A minibinder for Helicobacter pylori RNA pyrophosphohydrolase

We start with a helical minibinder of 67 residues, which lays its third helix across a loop-rich surface of RNA pyrophosphohydrolase from Helicobacter pylori. Every structure here is predicted, and every verdict on binding is computed from those structures rather than measured.

The target: MLHKKYRPNVAAIIMSPDYPNTCEVFIAERIDIEGAWQFPQGGIDEGETPLEALHRELLEEIGTNEIEILAQYPRWIAYDFPSNMEHKFYAFDGQKQRYFLVRLKHANNIDLNKHTPEFRAYQFIHLKDLLKKIVPFKRQVYRQVIAYFKRDGYL

The starting design: MTLKQQLFKLVVELYNDKGMTLEEVYRELERRLPDVEPKEVANLFADGMDIYLSLAYVNEEEGIKTR

Structure prediction before any mutation:
Amino acid sequence: MLHKKYRPNVAAIIMSPDYPNTCEVFIAERIDIEGAWQFPQGGIDEGETPLEALHRELLEEIGTNEIEILAQYPRWIAYDFPSNMEHKFYAFDGQKQRYFLVRLKHANNIDLNKHTPEFRAYQFIHLKDLLKKIVPFKRQVYRQVIAYFKRDGYL
Amino acid sequence: MTLKQQLFKLVVELYNDKGMTLEEVYRELERRLPDVEPKEVANLFADGMDIYLSLAYVNEEEGIKTR
């Protein structure tokens, strides 16, 4: 019985400043793939807590980590890399993600170019339009997490 | 182009264009990066897979794979 290893990762769902008046969340377009929109995310380094990684990744990716954390999804959510790989040759068989729902304290401090850019553009998009804009392979996970936060009254 | 972006393109080239297995791609990354710690190679590979999956589905309809 194979034991799969997942690379730990954090992702942020950032509410618009006027949420729920505008019912929007932050997405960004990857610099390496035109048309590929997603939430900010990144790997958790050895020795980091998920919260530490969240702050580091937001500072690196969108130029600010001054956040209020409203909630987090209570479990890791994993996806596998394509099948048919022998486990012993990979450090990881997929990624597992911890999702945080946050609000920026100062949304005007967003700066995609503060460090080495990972995104070329960003927007706050209405939840009704989110999944249509997001890269297809992430839609199932995003649907699951959004539904959870809606059920609990945060979104 | 950053080193991370260069490695992402390499993963796609080796896997998608040259038909290497993911095992072969991982070993090739190790061979080309002999001075990089193994766990960092694993992290770069995971980042490359996230890009590959994003690229492979950019033109797909929502929630439906059309390979």
């Amino acid at each position: 019985m194979l034991h799969k290893k997942y690379r730990p990762n954090v992702a942020a769902i950032i509410m618009s400043p006027d949420y729920p008046n505008t019912c929007e969340v932050f997405i960004a377009e990857r610099i390496d793939i035109e048309g590929a929109w997603q939430f900010p995310q990144g790997g958790i380094d050895e020795g980091e807590t998920p919260l530490e990684a969240l702050h580091r990744e937001l500072l690196e990716e969108i130029g600010t980590n001054e956040i209020e954390i409203l909630a987090q999804y209570p479990r890791w959510i994993a996806y596998d890399f394509p099948s048919n790989m022998e486990h012993k040759f990979y450090a990881f068989d997929g990624q597992k993600q911890r999702y945080f729902l946050v609000r920026l304290k100062h949304a005007n401090n967003i700066d995609l170019n503060k460090h080495t850019p990972e995104f070329r553009a960003y927007q706050f998009i209405h939840l009704k339009d989110l999944l249509k804009k997001i890269v297809p392979f992430k839609r199932q996970v995003y649907r699951q997490v959004i539904a959870y936060f809606k059920r609990d009254g945060y979104l | 182009m950053t080193l991370k972006q260069q490695l992402f393109k390499l993963v796609v080239e080796l896997y998608n264009d040259k038909g290497m297995t993911l095992e072969e791609v991982y070993r090739e990354l190790e061979r080309r990066l002999p001075d990089v710690e193994p766990k960092e190679v694993a992290n770069l590979f995971a980042d490359g897979m996230d890009i590959y999956l994003s690229l492979a589905y950019v033109n797909e309809e929502e929630g439906i794979k059309t390979r």

Midway along helix 3, the binder's Asp50 forms salt bridges with the target's Arg30 and Lys138. Nearby, binder Phe45, Ala46 and Met49 gather around target Phe81. Helix 2 rests against the target loop running from Pro82 to Tyr90, and Lys4 of helix 1 pairs with target Glu118. Edits are always to the binder, and we compare each variant with the working design, meaning the best one so far.

The first variant is Tyr15Phe+Glu62Arg. Tyr15, in helix 1, only grazes target Pro82, and Glu62, in helix 3, has no stable partner on the target. Predicted affinity is about the same, so we stay with the starting design. Phe15 makes no lasting contact, while Arg62 hydrogen-bonds to the backbone of target Glu34. An added hydrogen bond need not improve a design, perhaps because exposed polar groups are already well served by water.

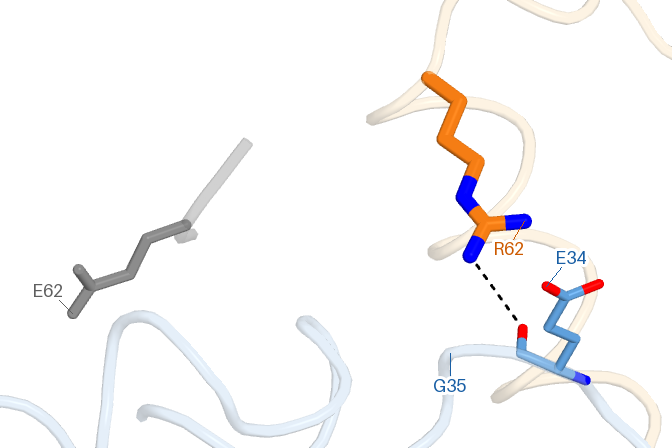
Glu62Arg near target Glu34 and Gly35, with the old binder laid onto the new pose, the old side chain in gray, the new one in orange and target residues in blue. In every panel, a dashed line is a polar contact in that particular model; the discussion ignores those that don't recur across predictions.

In Glu23Leu+Met49Ile, we replace a helix 2 glutamate that lies against target Phe89, near the like-charged Glu86, and a helix 3 methionine that touches target Phe81. The pair is computed to be unfavorable and is dropped. No reliable bound arrangement emerges. Isoleucine, branched close to the backbone, may fit against Phe81 less well than flexible methionine, but either edit could be responsible.

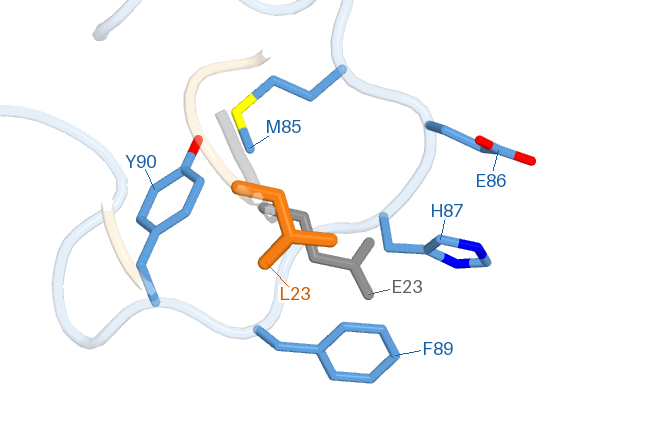
Glu23Leu beside the target loop containing Met85, Glu86, Phe89 and Tyr90.

Leu53Lys+Leu55Phe changes two leucines of helix 3. Leu53 sits against target Tyr79 and Phe137, and Leu55 against target Ile33. Predicted affinity is much lower, and the binder cannot be placed with confidence, so both leucines stay. A plausible cause is the cost of putting a charged lysine against aromatic rings that a leucine had covered, although the larger ring at position 55 could contribute.

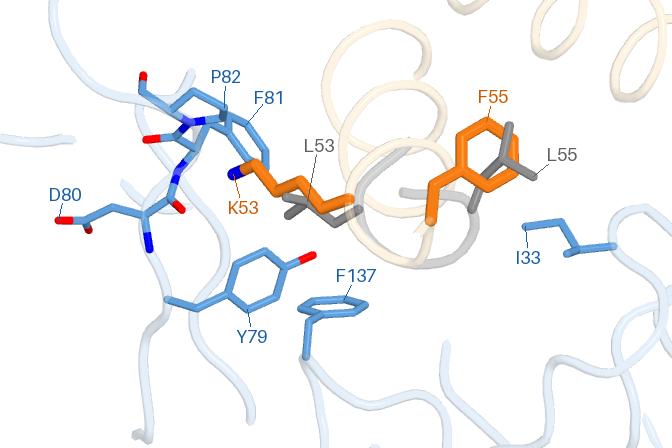
Leu53Lys+Leu55Phe laid onto the earlier design's pose, with target Ile33, Tyr79, Phe81 and Phe137.

Now consider Ala46Pro. This small helix 3 residue nestles against target Arg7 and Phe81. The edit is computed to be strongly unfavorable, and we keep alanine. There is no trustworthy pose to inspect, but proline lacks the backbone hydrogen that a helix needs, and it probably distorts the helix that supplies most of the interface.

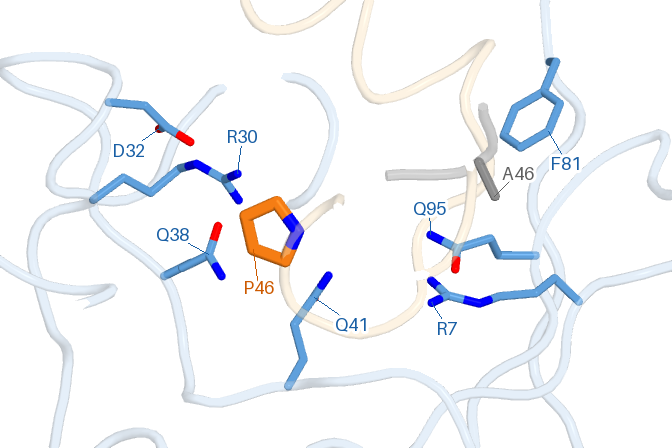
Ala46Pro laid onto the earlier design's pose, among target residues including Arg7, Phe81 and Gln95.

Farther along helix 3, Tyr57Ser replaces a large ring that leans on target Pro136 and Phe137. Predicted affinity is much higher, and this becomes the working design. Serine still touches both residues and adds a hydrogen bond to the backbone of Phe137, while binder Ala46 gains contact with target Gln95. Phe137 lies near the start of a target helix, where backbone groups often lack partners. A short hydroxyl side chain may satisfy one of them while letting the binder settle closer.

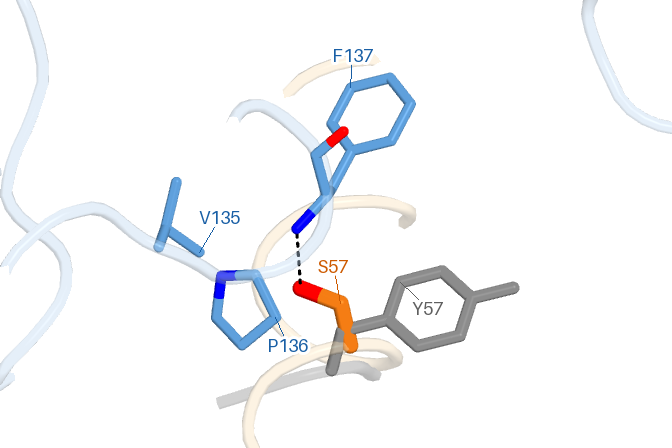
Tyr57Ser with target Val135, Pro136 and Phe137.

Arg27Val+Asp47Gln removes two charges. Arg27, in helix 2, brushes target Phe89, and Asp47, in helix 3, forms a salt bridge with target Arg7. The computed effect is neutral, and neither edit is kept. Val27 just reaches target Lys88, and Gln47 stays against Arg7 without the charge pairing. That salt bridge therefore looks dispensable, unless the two edits offset each other.

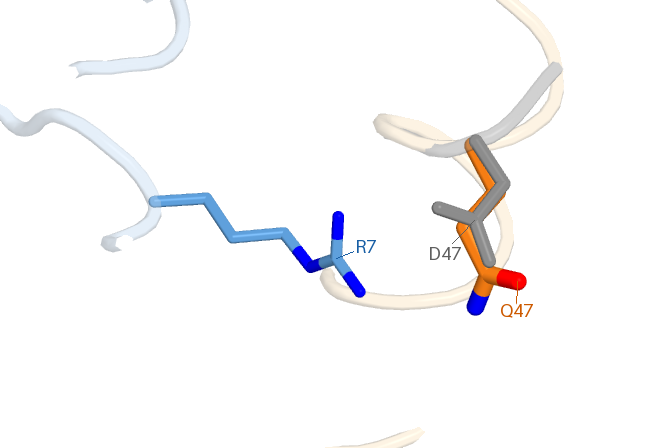
Asp47Gln next to target Arg7.

With Ile51Gly, we take away a helix 3 side chain that presses on Asp32 and Ile33 in a target loop. This is computed to be strongly favorable, and Gly51 joins Ser57 in the working design. Glycine makes only glancing contact with target Arg30 and Ile33. Since it usually costs helix stability, the gain suggests that isoleucine was crowding the loop. A side chain can touch the target and still be in the way.

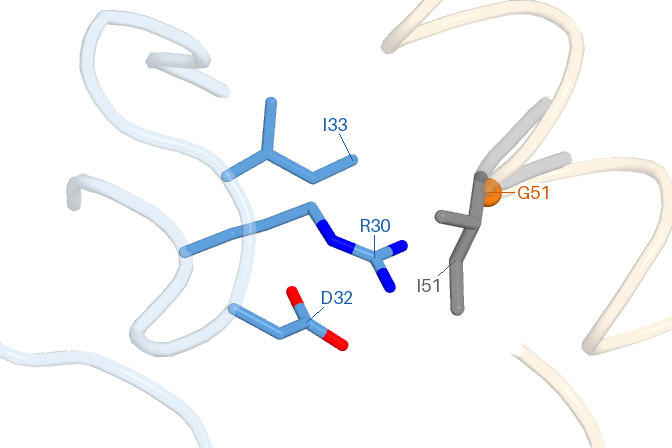
Ile51Gly facing target Arg30, Asp32 and Ile33.

One helical turn on is Ser54Ile. The serine lightly touches target Ile33, Val135, Phe137 and Lys138. Predicted affinity hardly moves, so serine remains. Isoleucine does fit against target Arg30, Ile33 and Val135, and binder Asn43 meets target Arg7, but binder Ala46 loses target Gln95. The binder seems to accommodate the bulk by trading one contact for another.

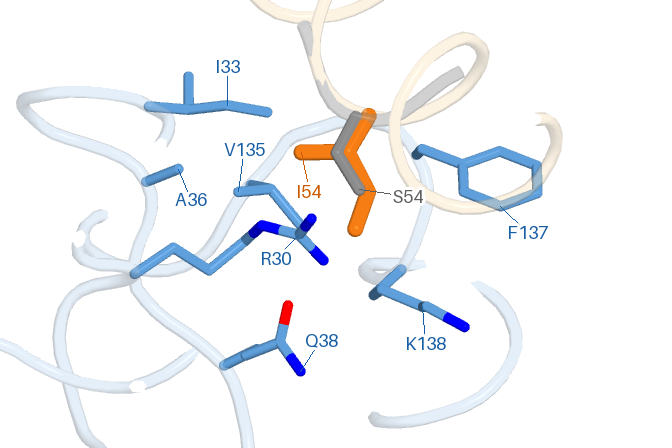
Ser54Ile among target residues including Arg30, Ile33, Val135 and Lys138.

Pro38Phe+Ala42Trp puts two aromatic rings near the beginning of helix 3. Both original residues touch target Tyr90, and Ala42 also meets target Phe92. The result is a much lower predicted affinity, with no dependable pose, and we discard the variant. The rings probably need more room than this loop offers, though we cannot separate their effects.

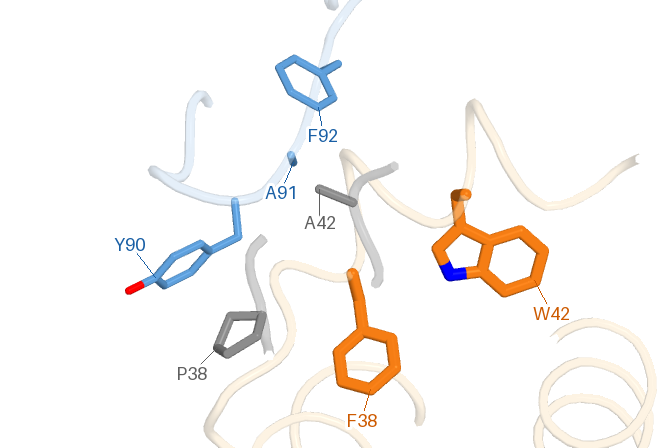
Pro38Phe+Ala42Trp laid onto the earlier design's pose, with target Tyr90, Ala91 and Phe92.

Leu53Thr+Leu55Tyr brings us back to the leucines. In the working design, Leu53 contacts target Tyr79, Pro82 and Phe137, while Leu55 contacts target Ile33. Together the edits are computed to be highly unfavorable and are left behind. The binder adopts a different pose, with Thr53 on target Tyr79 and Val141, and Tyr55 skimming target Ala78, Asp80 and Gln140. Both variants at these positions combine a more polar residue 53 with an aromatic residue 55, so lost hydrophobic packing, added bulk or both could be the cause.

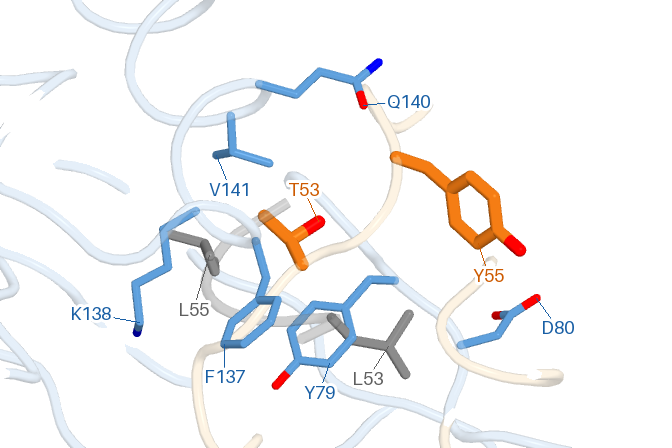
Leu53Thr+Leu55Tyr near target Tyr79, Asp80, Gln140 and Val141, with the old binder laid onto the new pose.

Next is Ala46Arg+Glu61Ser, both in helix 3. Ala46 lies against target Arg7, Phe81 and Gln95, and Glu61 touches target Pro136 and forms a salt bridge with target Arg139. Predicted affinity is far lower, the binder's placement is uncertain, and the working design stands. Arginine would bring bulk and positive charge into a small space beside Arg7, but the loss of the Glu61 salt bridge may also matter.

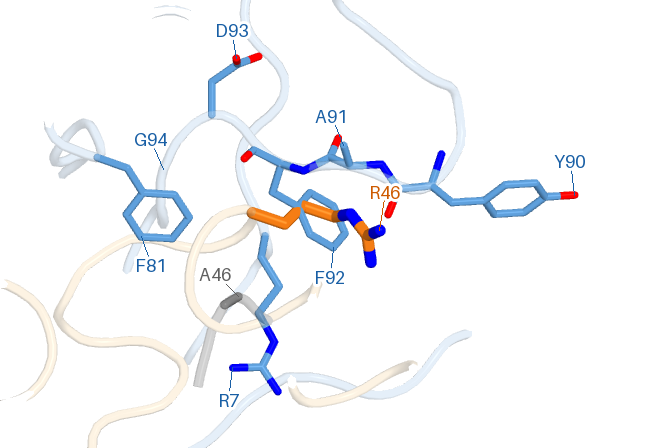
Ala46Arg laid onto the earlier design's pose, with target Arg7, Phe81 and the stretch from Tyr90 to Gly94.

In helix 1, Tyr15Trp enlarges a ring that now rests on target Pro82. The edit is computed to be unfavorable, so tyrosine stays. Tryptophan keeps the Pro82 contact, and binder Leu22 and Glu23 both pick up target Tyr90. These contacts do not explain the loss. Since phenylalanine was tolerated in an earlier pair, ring size may matter more than the hydroxyl.

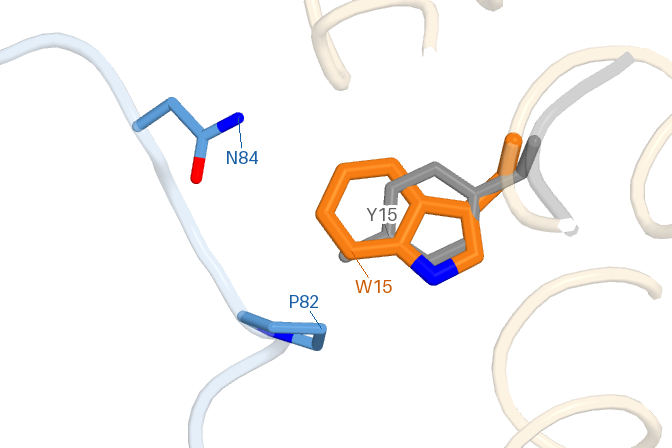
Tyr15Trp beside target Pro82 and Asn84.

Leu7Val+Val58Met alters a helix 1 leucine with no persistent target contact and a helix 3 valine that touches target Ala36. Predicted affinity is higher, and both edits enter the working design. Val7 remains off the interface, whereas Met58 extends across target Ile33, Gly35, Ala36 and Val135. Among other shifts, binder Ser54 settles onto Val135. The reach of methionine is the likelier explanation, although neither edit is tested alone.

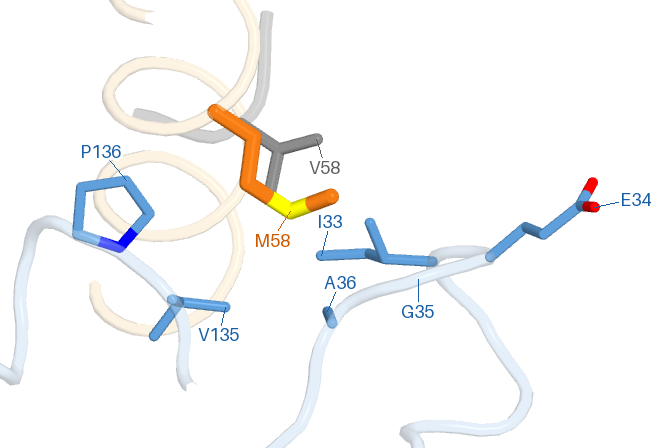
Val58Met with target Ile33 through Ala36, Val135 and Pro136.

Met58Arg then exchanges that methionine, with its spread of nonpolar contacts, for a long charged residue. Predicted affinity is essentially unchanged, and we retain methionine. Arginine keeps contact with target Ile33 and hydrogen-bonds to the backbone of target Glu34. The bond may make up for the lost packing, suggesting that long side chains of different chemistry can serve here.

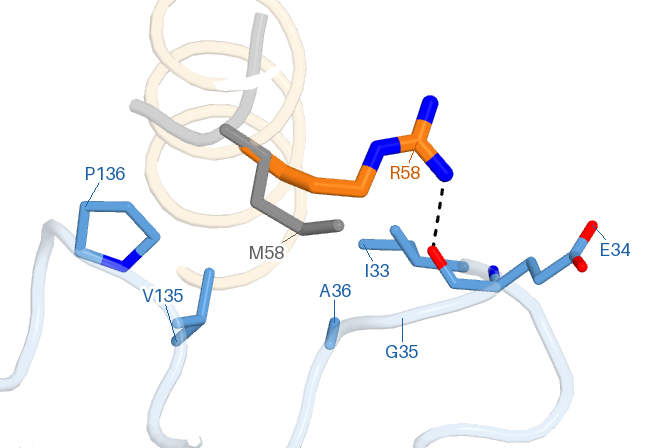
Met58Arg near target residues including Ile33, Glu34 and Val135.

In Phe8Tyr+Arg27Ile, the helix 1 phenylalanine starts against target Asp32 and Ile33, and the arginine sits near the similarly charged target Lys88. The pair is computed to be neutral and is not carried forward. Tyr8 keeps the same partners, and Ile27 meets target Phe89, while binder Met58 loses Ile33. Any benefit from removing the repulsion appears to be small or cancelled elsewhere.

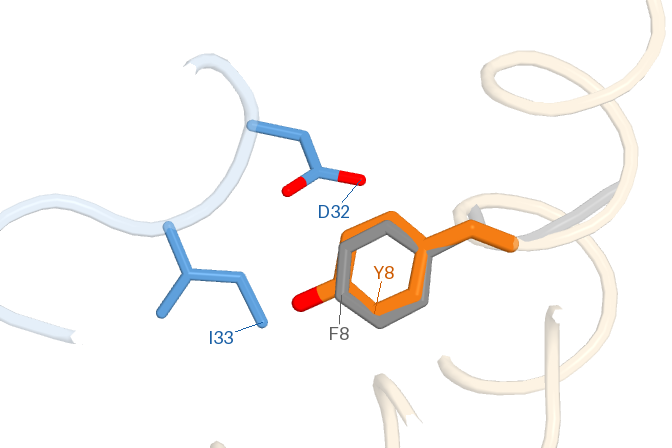
Phe8Tyr with target Asp32 and Ile33.

Leu55Ile moves the branch point of a side chain lying on target Ile33. Predicted affinity stays about level, and leucine is kept. Isoleucine touches the same residue, while binder Leu22 gains target Met85 and binder Ser54 gains target Phe137. Either aliphatic shape seems adequate for this contact.

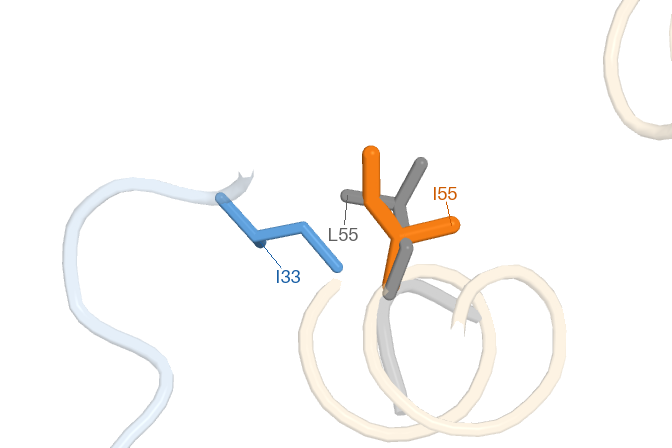
Leu55Ile against target Ile33.

Arg27His changes only the helix 2 arginine near target Lys88. There is no appreciable change in predicted affinity, so the working design holds. Histidine finds no consistent partner, and elsewhere binder Leu22 gains target Pro82 as binder Glu23 loses target Met85. Taken with the valine and isoleucine variants, this suggests that position 27 contributes little.

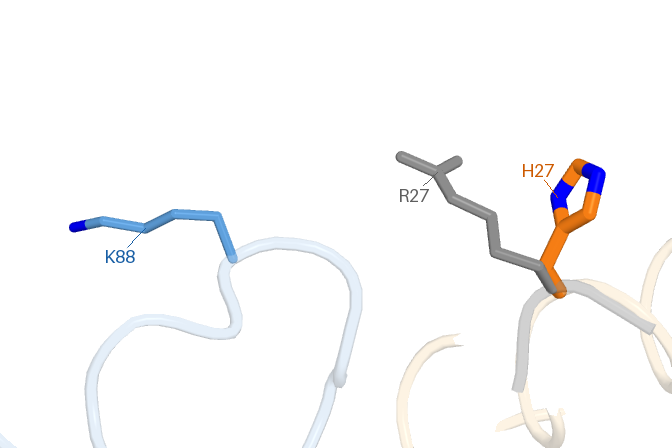
Arg27His near target Lys88.

The best design of the series is therefore Leu7Val+Ile51Gly+Tyr57Ser+Val58Met. Its predicted affinity is much higher than that of the start, and its interface is modelled with confidence.

The final design: MTLKQQVFKLVVELYNDKGMTLEEVYRELERRLPDVEPKEVANLFADGMDGYLSLASMNEEEGIKTR

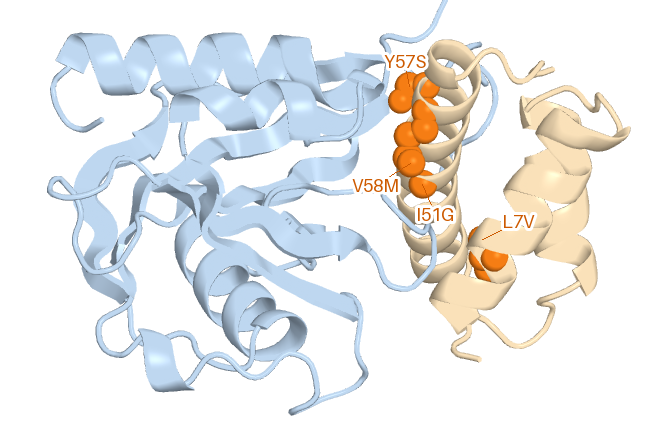
The whole final complex, with the target in pale blue, the binder in pale orange and side chains that differ from the start as orange spheres.

What, then, does this target want from a binder? The predictions favor an unbroken helix 3 with a polar center and hydrophobic flanks. Binder Asp50 pairs with target Arg30 and Lys138 and hydrogen-bonds to target Gln41 and Tyr79, although no variant tests it. Binder Phe45, Met49 and Leu53 cover the aromatic surface formed by target Tyr79, Phe81 and Phe137, and leucine or isoleucine at binder position 55 meets target Ile33.

The clearest predicted preferences are for small binder residues: glycine at 51, facing target Ile33, and serine at 57, bonding to the backbone of target Phe137. Alanine fits at binder positions 42 and 46, while a long side chain such as methionine or arginine appears to suit 58. Positions 27, 47 and 54 accept the alternatives tried without gain.

The predictions argue against proline at binder position 46 and tryptophan at 15. With less certainty about the individual edits, they also disfavor large rings at 38 and 42, a polar residue at 53 alongside an aromatic one at 55, arginine at 46 with the loss of Glu61, and leucine at 23 with isoleucine at 49. Overall, they favor giving helix 3 room to sit against the target, and extra contacts alone often bring no benefit.